The binder covers a patch of low molecular weight phosphotyrosine protein phosphatase where loops and short stretches of helix present aromatic side chains, flanked by polar and charged ones. The binder is a 64-residue minibinder that lays two helices across this surface.

Target sequence: MATKHSVLFVCLGNICRSTMAEGVFEHLVKQRGLQDQWVIDSAGTGSWHVGYPPDERTMAVLKKKGVHGYKHSGRLITKKDFTTFEYIFGMDHENISDISELTPANSTAKVGLLGEYDPQKELIIEDPYFTYSRNKNAFNEVYEQCLRCCTAFLDSVSGS

Starting design: SREELEELAEIAKAGIERSARLAEAISEAADEIGEEEAERRLDEAERIHEGFIRMLKVLDRLLQ

Co-folded model of the target and the binder:
Amino acid sequence: MATKHSVLFVCLGNICRSTMAEGVFEHLVKQRGLQDQWVIDSAGTGSWHVGYPPDERTMAVLKKKGVHGYKHSGRLITKKDFTTFEYIFGMDHENISDISELTPANSTAKVGLLGEYDPQKELIIEDPYFTYSRNKNAFNEVYEQCLRCCTAFLDSVSGS
Amino acid sequence: SREELEELAEIAKAGIERSARLAEAISEAADEIGEEEAERRLDEAERIHEGFIRMLKVLDRLLQ
């Protein structure tokens, strides 16, 4: 069987940032005709919204930007994820800390910040769930960061 | 007990959601209460919000 690539996007609640990144990456992979080469998922470090769909504001931005049909049910990151996924990306330093705490000795995953791929050098993808109260553009900003980072990541792995 | 930990976890989860709704209410009232006062109250709501998140993470670990 051909070897597939795999990526897991991780944030706190698995309804805002990680689902935005998953939706964007799924769309990018599909646009390039690479969907059969990728396993794509997202997970959370907190139990807060296990079983819930993505935040309606995340879905609204994805739809407005032409990403259709994305669906997800919130779940916790598990120890098995560290041998299932080649790449595991956190959105901020607390995500990385939580991921590191869970990382098993037999992990084969490459763990890092998604923002390390940002050509604009915006390393941290801030949690929009609460900051929306101060910045009504917060979800659009997360989308733009995810688009830049996911594009750069896909380019780097696709051998371009 | 496990039952007590589960009850506390539900309280923390409710606290996360209620503090976010409180932040939205403060933001909607900003014109009335003033931007400086709104920011002060938003800072407080954020600290409460983050506190409940930390609490839930600890409780989840204890329940696993």

All structures and binding effects described here are computed predictions, not measurements. Each trial mutates the best design so far, called the template, and is compared with it. Mutations are always in the binder.

Problem 1. Glu46, on helix 2, rests against target Phe130 and forms a salt bridge with target Arg134. What does Glu46 to Asp do?

Solution. The variant is predicted to bind more weakly, so Glu46 stays. Asp keeps both interactions, but binder Ala45 loses contact with Phe130. The shorter side chain may reach Arg134 only at some cost to nearby packing.

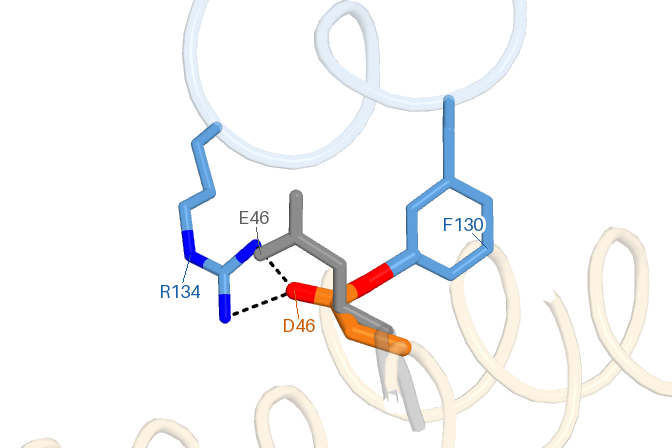
Glu46 to Asp beside target Phe130 and Arg134, with the old side chain gray, the new one orange and target residues blue. In every panel, a dashed line is a polar contact in that particular model; a bond that most other predictions lack is treated as absent in the text.

Problem 2. This trial combines Ser19 to Phe, Ser27 to Gln, His49 to Tyr and Asp60 to Thr. On the target, Ser19 grazes Phe130, Ser27 hydrogen-bonds to the Ser133 backbone, His49 lies against Tyr129 and Phe130, and Asp60 hydrogen-bonds to the backbone and side chain of Ser47. How does it fare?

Solution. It ranks lower and is dropped. Phe19 and Tyr49 keep the old contacts. Gln27 loses the bond to Ser133, and Thr60 trades the bond to the Ser47 side chain for packing against target Ser47 and Leu76. The lost hydrogen bonds are plausible causes, though neither is isolated.

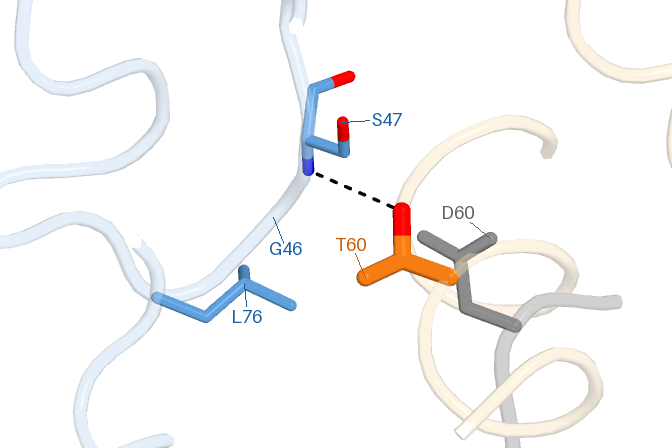
Asp60 to Thr, with target Gly46, Ser47 and Leu76.

Problem 3. Ile16, on helix 1, sits against target Trp48, while Arg61, on helix 2, just brushes target Glu101. What follows from Ile16 to Leu with Arg61 to Asn?

Solution. This design is predicted to bind far more tightly and becomes the template. Leu16 still meets Trp48, Asn61 has no lasting target contact, and binder Asp60 now also touches Trp48. Leucine branches farther from the backbone and may fit the ring better, but the two mutations cannot be credited separately.

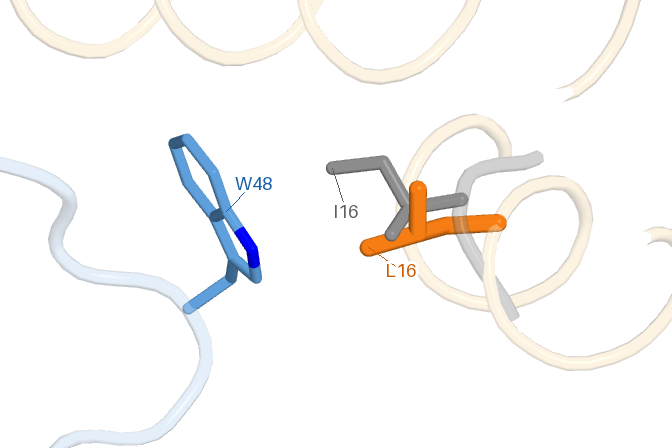
Ile16 to Leu, with target Trp48.

Problem 4. Ala23, on helix 1, lies against target Phe130. How does Ala23 to Gly compare?

Solution. It ranks higher, and Gly23 is carried forward. Glycine only skims target Phe130 and Ser133, while binder Glu24 gains a salt bridge with target Arg57. Glycine usually destabilizes a helix, but here losing the methyl group may let helix 1 settle closer to the target.

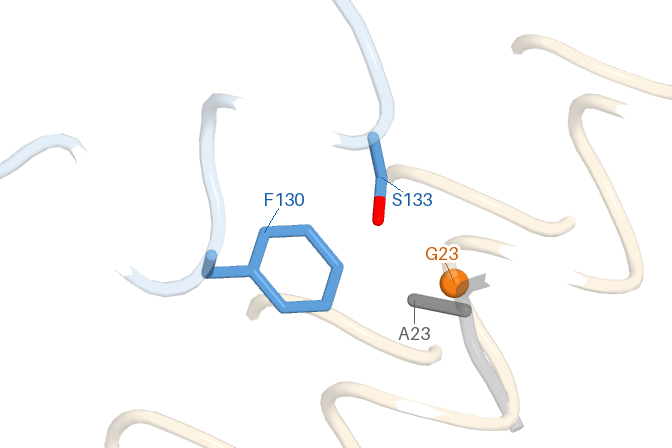
Ala23 to Gly, with target Phe130 and Ser133.

Problem 5. The mutations are Leu16 to Ala, Ala20 to Ser, Asp43 to Trp and Lys57 to Val. Leu16 and Lys57 touch target Trp48, and Ala20 touches target Tyr129. Salt bridges join Asp43 to target Arg134, and Lys57 to target Glu94 and Asp98. What is the result?

Solution. The variant is expected to be a far weaker binder and is discarded. It cannot be placed reliably on the target, so its contacts are unknown. Removing charged partners while shrinking the side chains around Trp48 probably strips away too much.

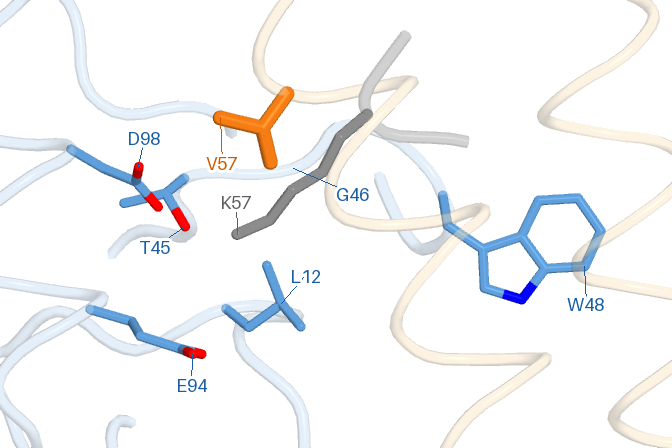
Lys57 to Val, with target residues including Trp48, Glu94 and Asp98.

Problem 6. Lys57, on helix 2, lies along target Trp48 and pairs with target Glu94 and Asp98. What about Lys57 to Arg alone?

Solution. It ranks about the same, and the template keeps lysine. Arginine retains Trp48 and Asp98 but not Glu94. Either long, positive side chain seems to serve in this template.

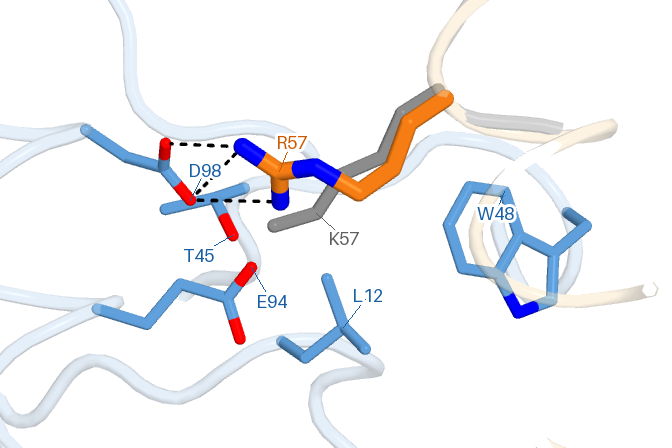
Lys57 to Arg, with target Leu12, Thr45, Trp48, Glu94 and Asp98.

Problem 7. Leu56, on helix 2, also rests on target Trp48. What is the effect of Leu56 to Tyr?

Solution. The design is predicted to bind far more weakly, so Leu56 remains. Tyr56 keeps the Trp48 contact and adds a hydrogen bond to target Ser47. Binder Ile53 gains contact with Trp48 as binder Asp60 loses it. These contacts hardly explain so large a drop, though the rigid ring may be too bulky here.

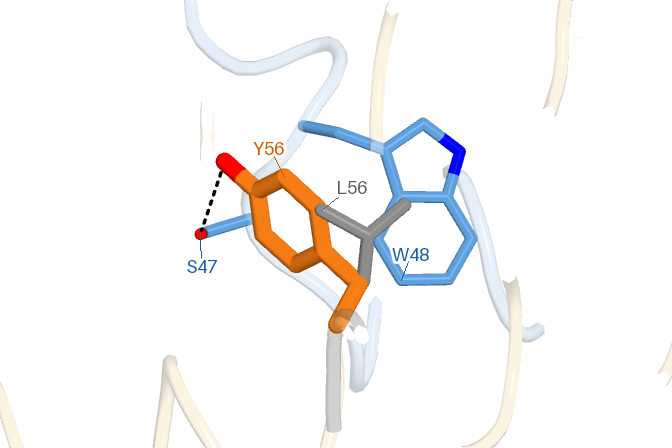
Leu56 to Tyr, with target Ser47 and Trp48.

Problem 8. This trial makes Leu16 to Met, His49 to Tyr, Lys57 to Arg and Asn61 to Lys. Leu16 touches target Trp48, His49 touches target Tyr129 and Phe130, Lys57 engages target Trp48, Glu94 and Asp98, and Asn61 has no regular partner. How does the combination do?

Solution. It is expected to be a stronger binder, and all four mutations enter the template. Met16 reaches both Trp48 and Tyr129, Tyr49 keeps its aromatic neighbors, binder Arg57 holds Trp48 and Asp98, and Lys61 brushes target Glu101. Binder Ile53 also gains Trp48. Flexible methionine spanning the rings may help, but its share is not isolated.

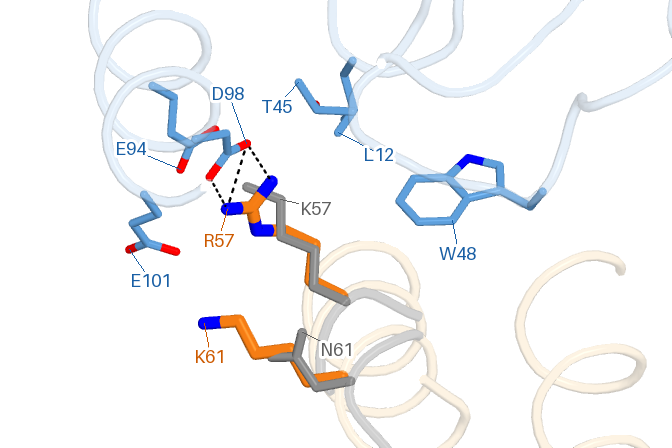
Lys57 to Arg and Asn61 to Lys, with target residues including Trp48, Glu94, Asp98 and Glu101.

Problem 9. Gly23 makes only glancing contact with target Phe130 and Ser133. What does Gly23 to Thr do?

Solution. The variant ranks far lower, and glycine stays. Thr23 presses against Phe130, but binder Met16 loses target Tyr129, and binder Glu24 loses target Arg57 and Tyr132. A side chain here probably props helix 1 away from the target, which fits glycine's earlier advantage over alanine.

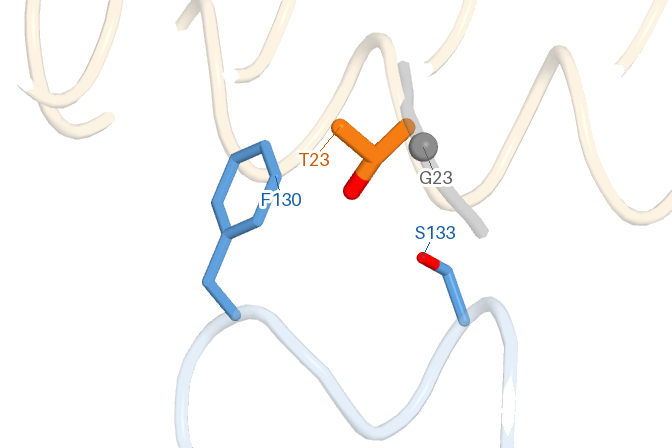
Gly23 to Thr, with target Phe130 and Ser133.

Problem 10. Glu39, early in helix 2, forms a salt bridge with target Arg134. How does Glu39 to Trp fare?

Solution. Predicted binding is essentially unchanged, and the template keeps Glu39. Tryptophan lies against Arg134 in place of the salt bridge. That packing may compensate, or the bridge may be dispensable because binder Asp43 and Glu46 also pair with this arginine.

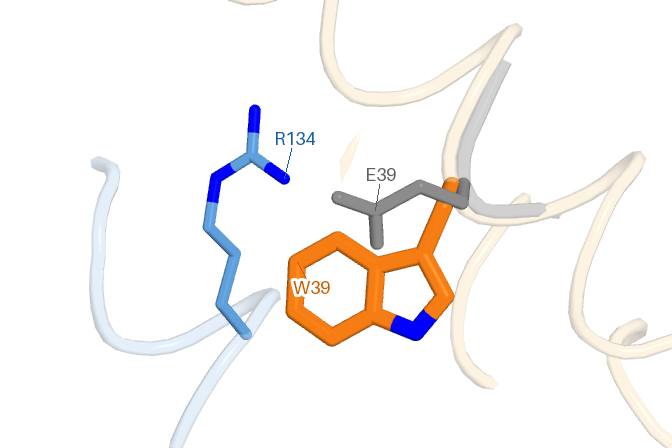
Glu39 to Trp, with target Arg134.

Problem 11. On helix 2, Leu42 touches target Arg134 and hydrogen-bonds to it through its own backbone, while Ala45 touches target Phe130. What comes of Leu42 to Tyr with Ala45 to Val?

Solution. The design is expected to be a weaker binder and is not kept. Val45 still meets Phe130. Tyr42 contacts Phe130 and Arg134 and bonds to target Ser133, but loses the backbone bond to Arg134. Binder Glu24 also loses its polar links to target Arg57 and Ser133. Added bulk at either position may disturb this network.

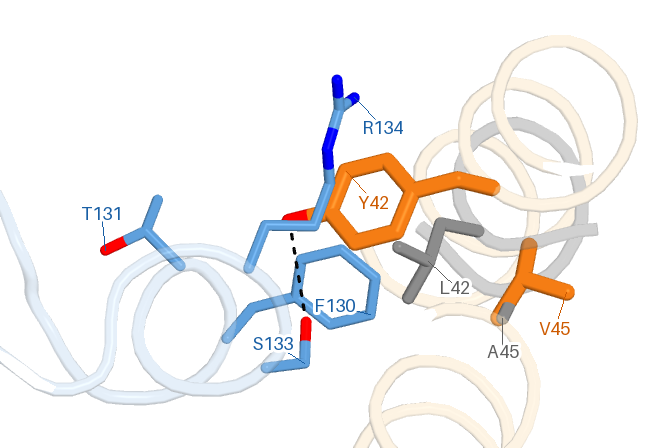
Leu42 to Tyr and Ala45 to Val, with target Phe130, Thr131, Ser133 and Arg134.

Problem 12. Leu42 engages target Arg134, and binder Arg57 engages target Trp48 and Asp98. What happens with Leu42 to Phe and Arg57 to Lys?

Solution. This pair ranks lower, leaving the template unchanged. Phe42 touches target Ser133 and Arg134 without the backbone bond, Lys57 pairs only with target Glu94, and binder Glu24 loses target Tyr132 and its bond to Ser133. Since lysine and arginine ranked alike earlier, the ring at position 42 is the likelier cause.

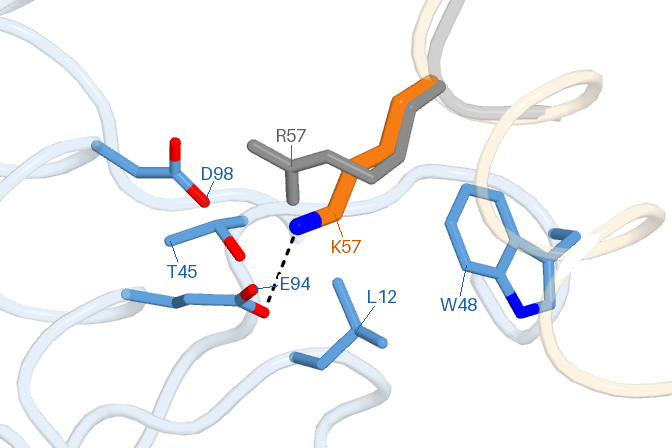
Binder Arg57 to Lys, with target Leu12, Thr45, Trp48, Glu94 and Asp98.

Problem 13. The mutations are Met16 to Trp, Gly23 to Gln, Glu24 to Tyr and Ala45 to Thr. Met16 spans target Trp48 and Tyr129, Gly23 and Ala45 sit by target Phe130, and Glu24 engages target Arg57, Tyr132 and Ser133. Where does this variant rank?

Solution. It ranks far lower and is set aside. Trp16 touches target His49 and Tyr129 but not Trp48, and the other three new residues make no stable contact. Binder Ser27 shifts from Ser133 to target Lys136, and binder Ile53 loses target Leu12. Such scattered changes suggest a displaced binder, perhaps partly through crowding at position 23.

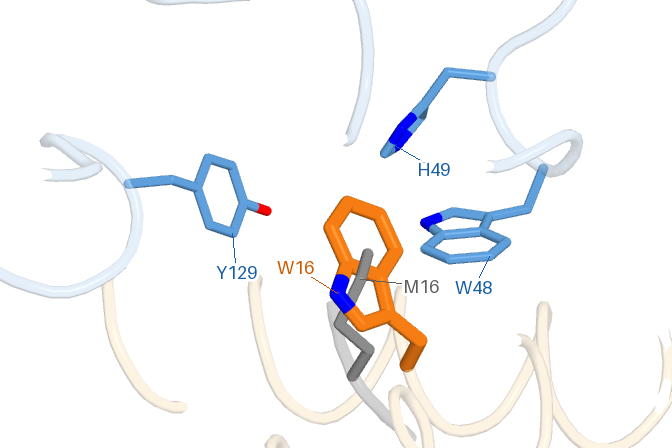
Met16 to Trp, with target Trp48, His49 and Tyr129.

Problem 14. Met16 contacts target Trp48 and Tyr129, and Tyr49 contacts target Tyr129 and Phe130. What do Met16 to Tyr and Tyr49 to Phe do together?

Solution. The variant is predicted to bind about as tightly, and the template stands. Both residues keep their partners, and Tyr16 adds target His49. Binder Lys13 loses a hydrogen bond to Trp48, and binder Ile53 and Arg57 lose their packing against it. Gains and losses may cancel, and the Tyr49 hydroxyl appears dispensable in this combination.

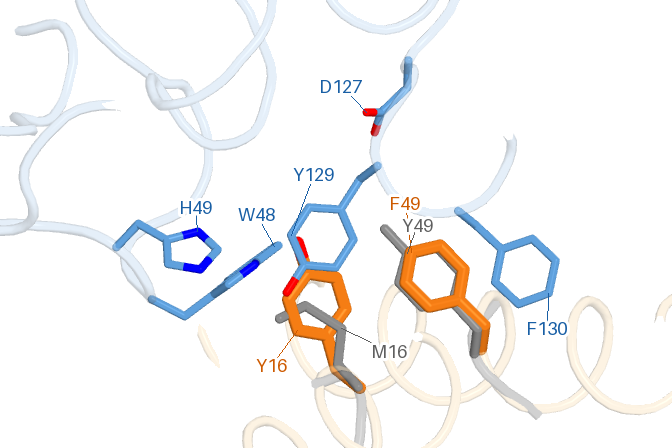
Met16 to Tyr and Tyr49 to Phe, with target Trp48, His49, Asp127, Tyr129 and Phe130.

Problem 15. Leu42 holds target Arg134 through both side chain and backbone. What does Leu42 to Tyr do by itself?

Solution. The design is predicted to bind more weakly, so leucine stays. Tyr42 touches target Phe130, Ser133 and Arg134 and bonds to Ser133. Its backbone bond to Arg134 is gone, as are binder Glu24's polar links to target Arg57 and Ser133. Tyrosine alone is enough to lower the rank, probably by displacing better interactions than it adds.

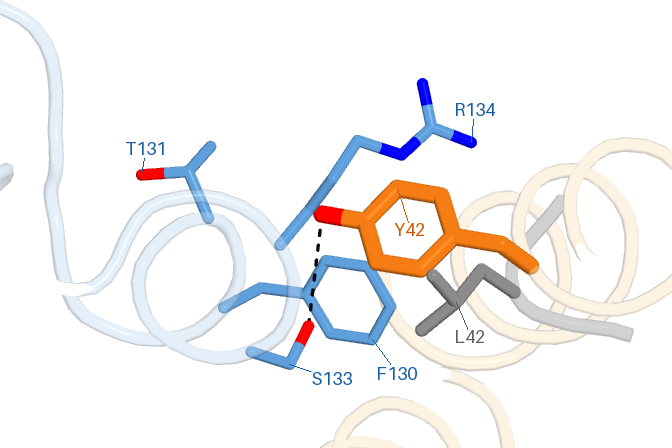
Leu42 to Tyr, with target Phe130, Thr131, Ser133 and Arg134.

Problem 16. This trial joins Met16 to Glu, Leu42 to Tyr, Tyr49 to Met and Asp60 to Leu. The old target partners are Trp48 and Tyr129 for Met16, Arg134 for Leu42, Tyr129 and Phe130 for Tyr49, and Ser47 and Trp48 for Asp60. What is the outcome?

Solution. A far weaker binder is expected, and none of the mutations is kept. No dependable bound structure emerges. Likely burdens besides Tyr42 include a charge placed among aromatic rings and a leucine side chain that cannot hydrogen-bond to Ser47.

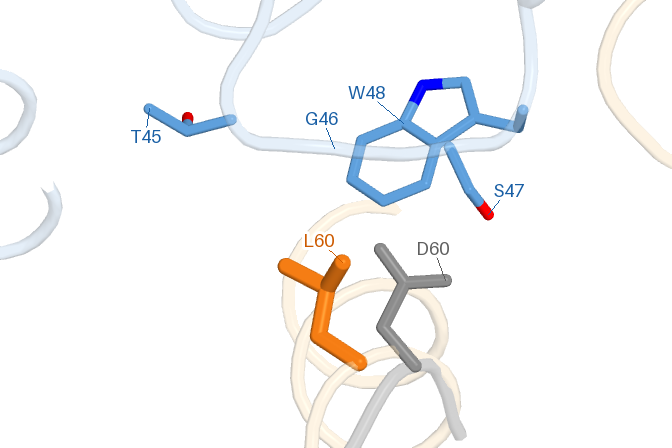
Asp60 to Leu, with the variant laid onto the template's pose beside target Thr45, Gly46, Ser47 and Trp48.

Problem 17. Ala20, on helix 1, rests against target Tyr129, and Leu42 against target Arg134. How does Ala20 to Ile with Leu42 to Tyr compare?

Solution. It ranks lower and is not adopted. Ile20 keeps Tyr129, while Tyr42 again bonds to target Ser133 instead of Arg134. Binder Glu24 loses its polar links and its contact with target Tyr132. Tyr42 could account for the drop, leaving the effect of Ile20 unclear.

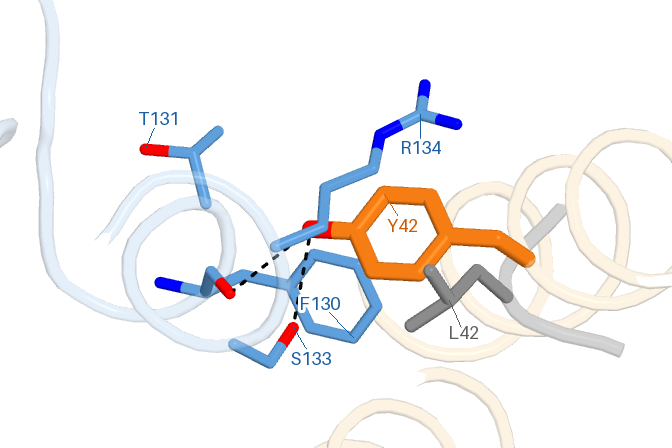
Leu42 to Tyr in this double mutant, with target Phe130, Thr131, Ser133 and Arg134.

The best design overall comes from trial 8 and is predicted to bind far more tightly than the start, with a confidently modelled interface. Its net mutations are Ile16 to Met, Ala23 to Gly, His49 to Tyr, Lys57 to Arg and Arg61 to Lys.

Final design: SREELEELAEIAKAGMERSARLGEAISEAADEIGEEEAERRLDEAERIYEGFIRMLRVLDKLLQ

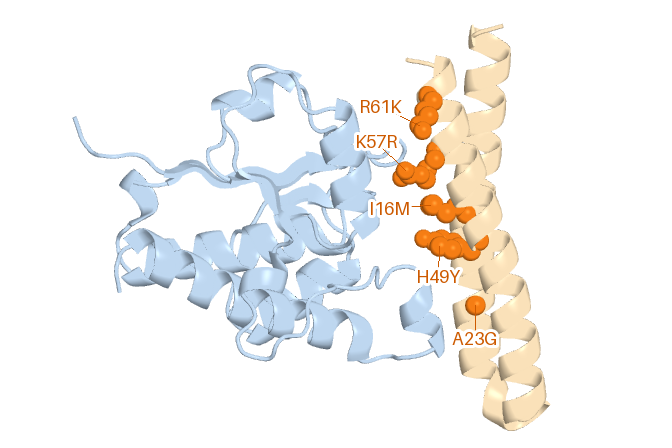
The final complex, with the target pale blue, the binder pale orange and side chains that differ from the start as orange spheres.

The predictions favor a binder that surrounds target Trp48 with nonpolar surface: leucine or methionine at position 16 (tyrosine is tolerated alongside Phe49), Ile53, and leucine rather than tyrosine at 56. Around this core, binder Lys13 and Asp60 supply hydrogen bonds, and a long, positive side chain at 57 reaches target Asp98. Target Tyr129 and Phe130 are covered by an aromatic ring at binder position 49 and alanines at 20 and 45, with glycine preferred at 23.

Target Arg134 is met by binder Leu42 and a cluster of acidic residues, in which glutamate is favored over aspartate at 46 and position 39 is more forgiving. The predictions disfavor added bulk at 23, aromatic rings at 42, and mutations that pull binder Glu24 away from target Arg57, Tyr132 and Ser133, even when the new side chain gains contacts of its own.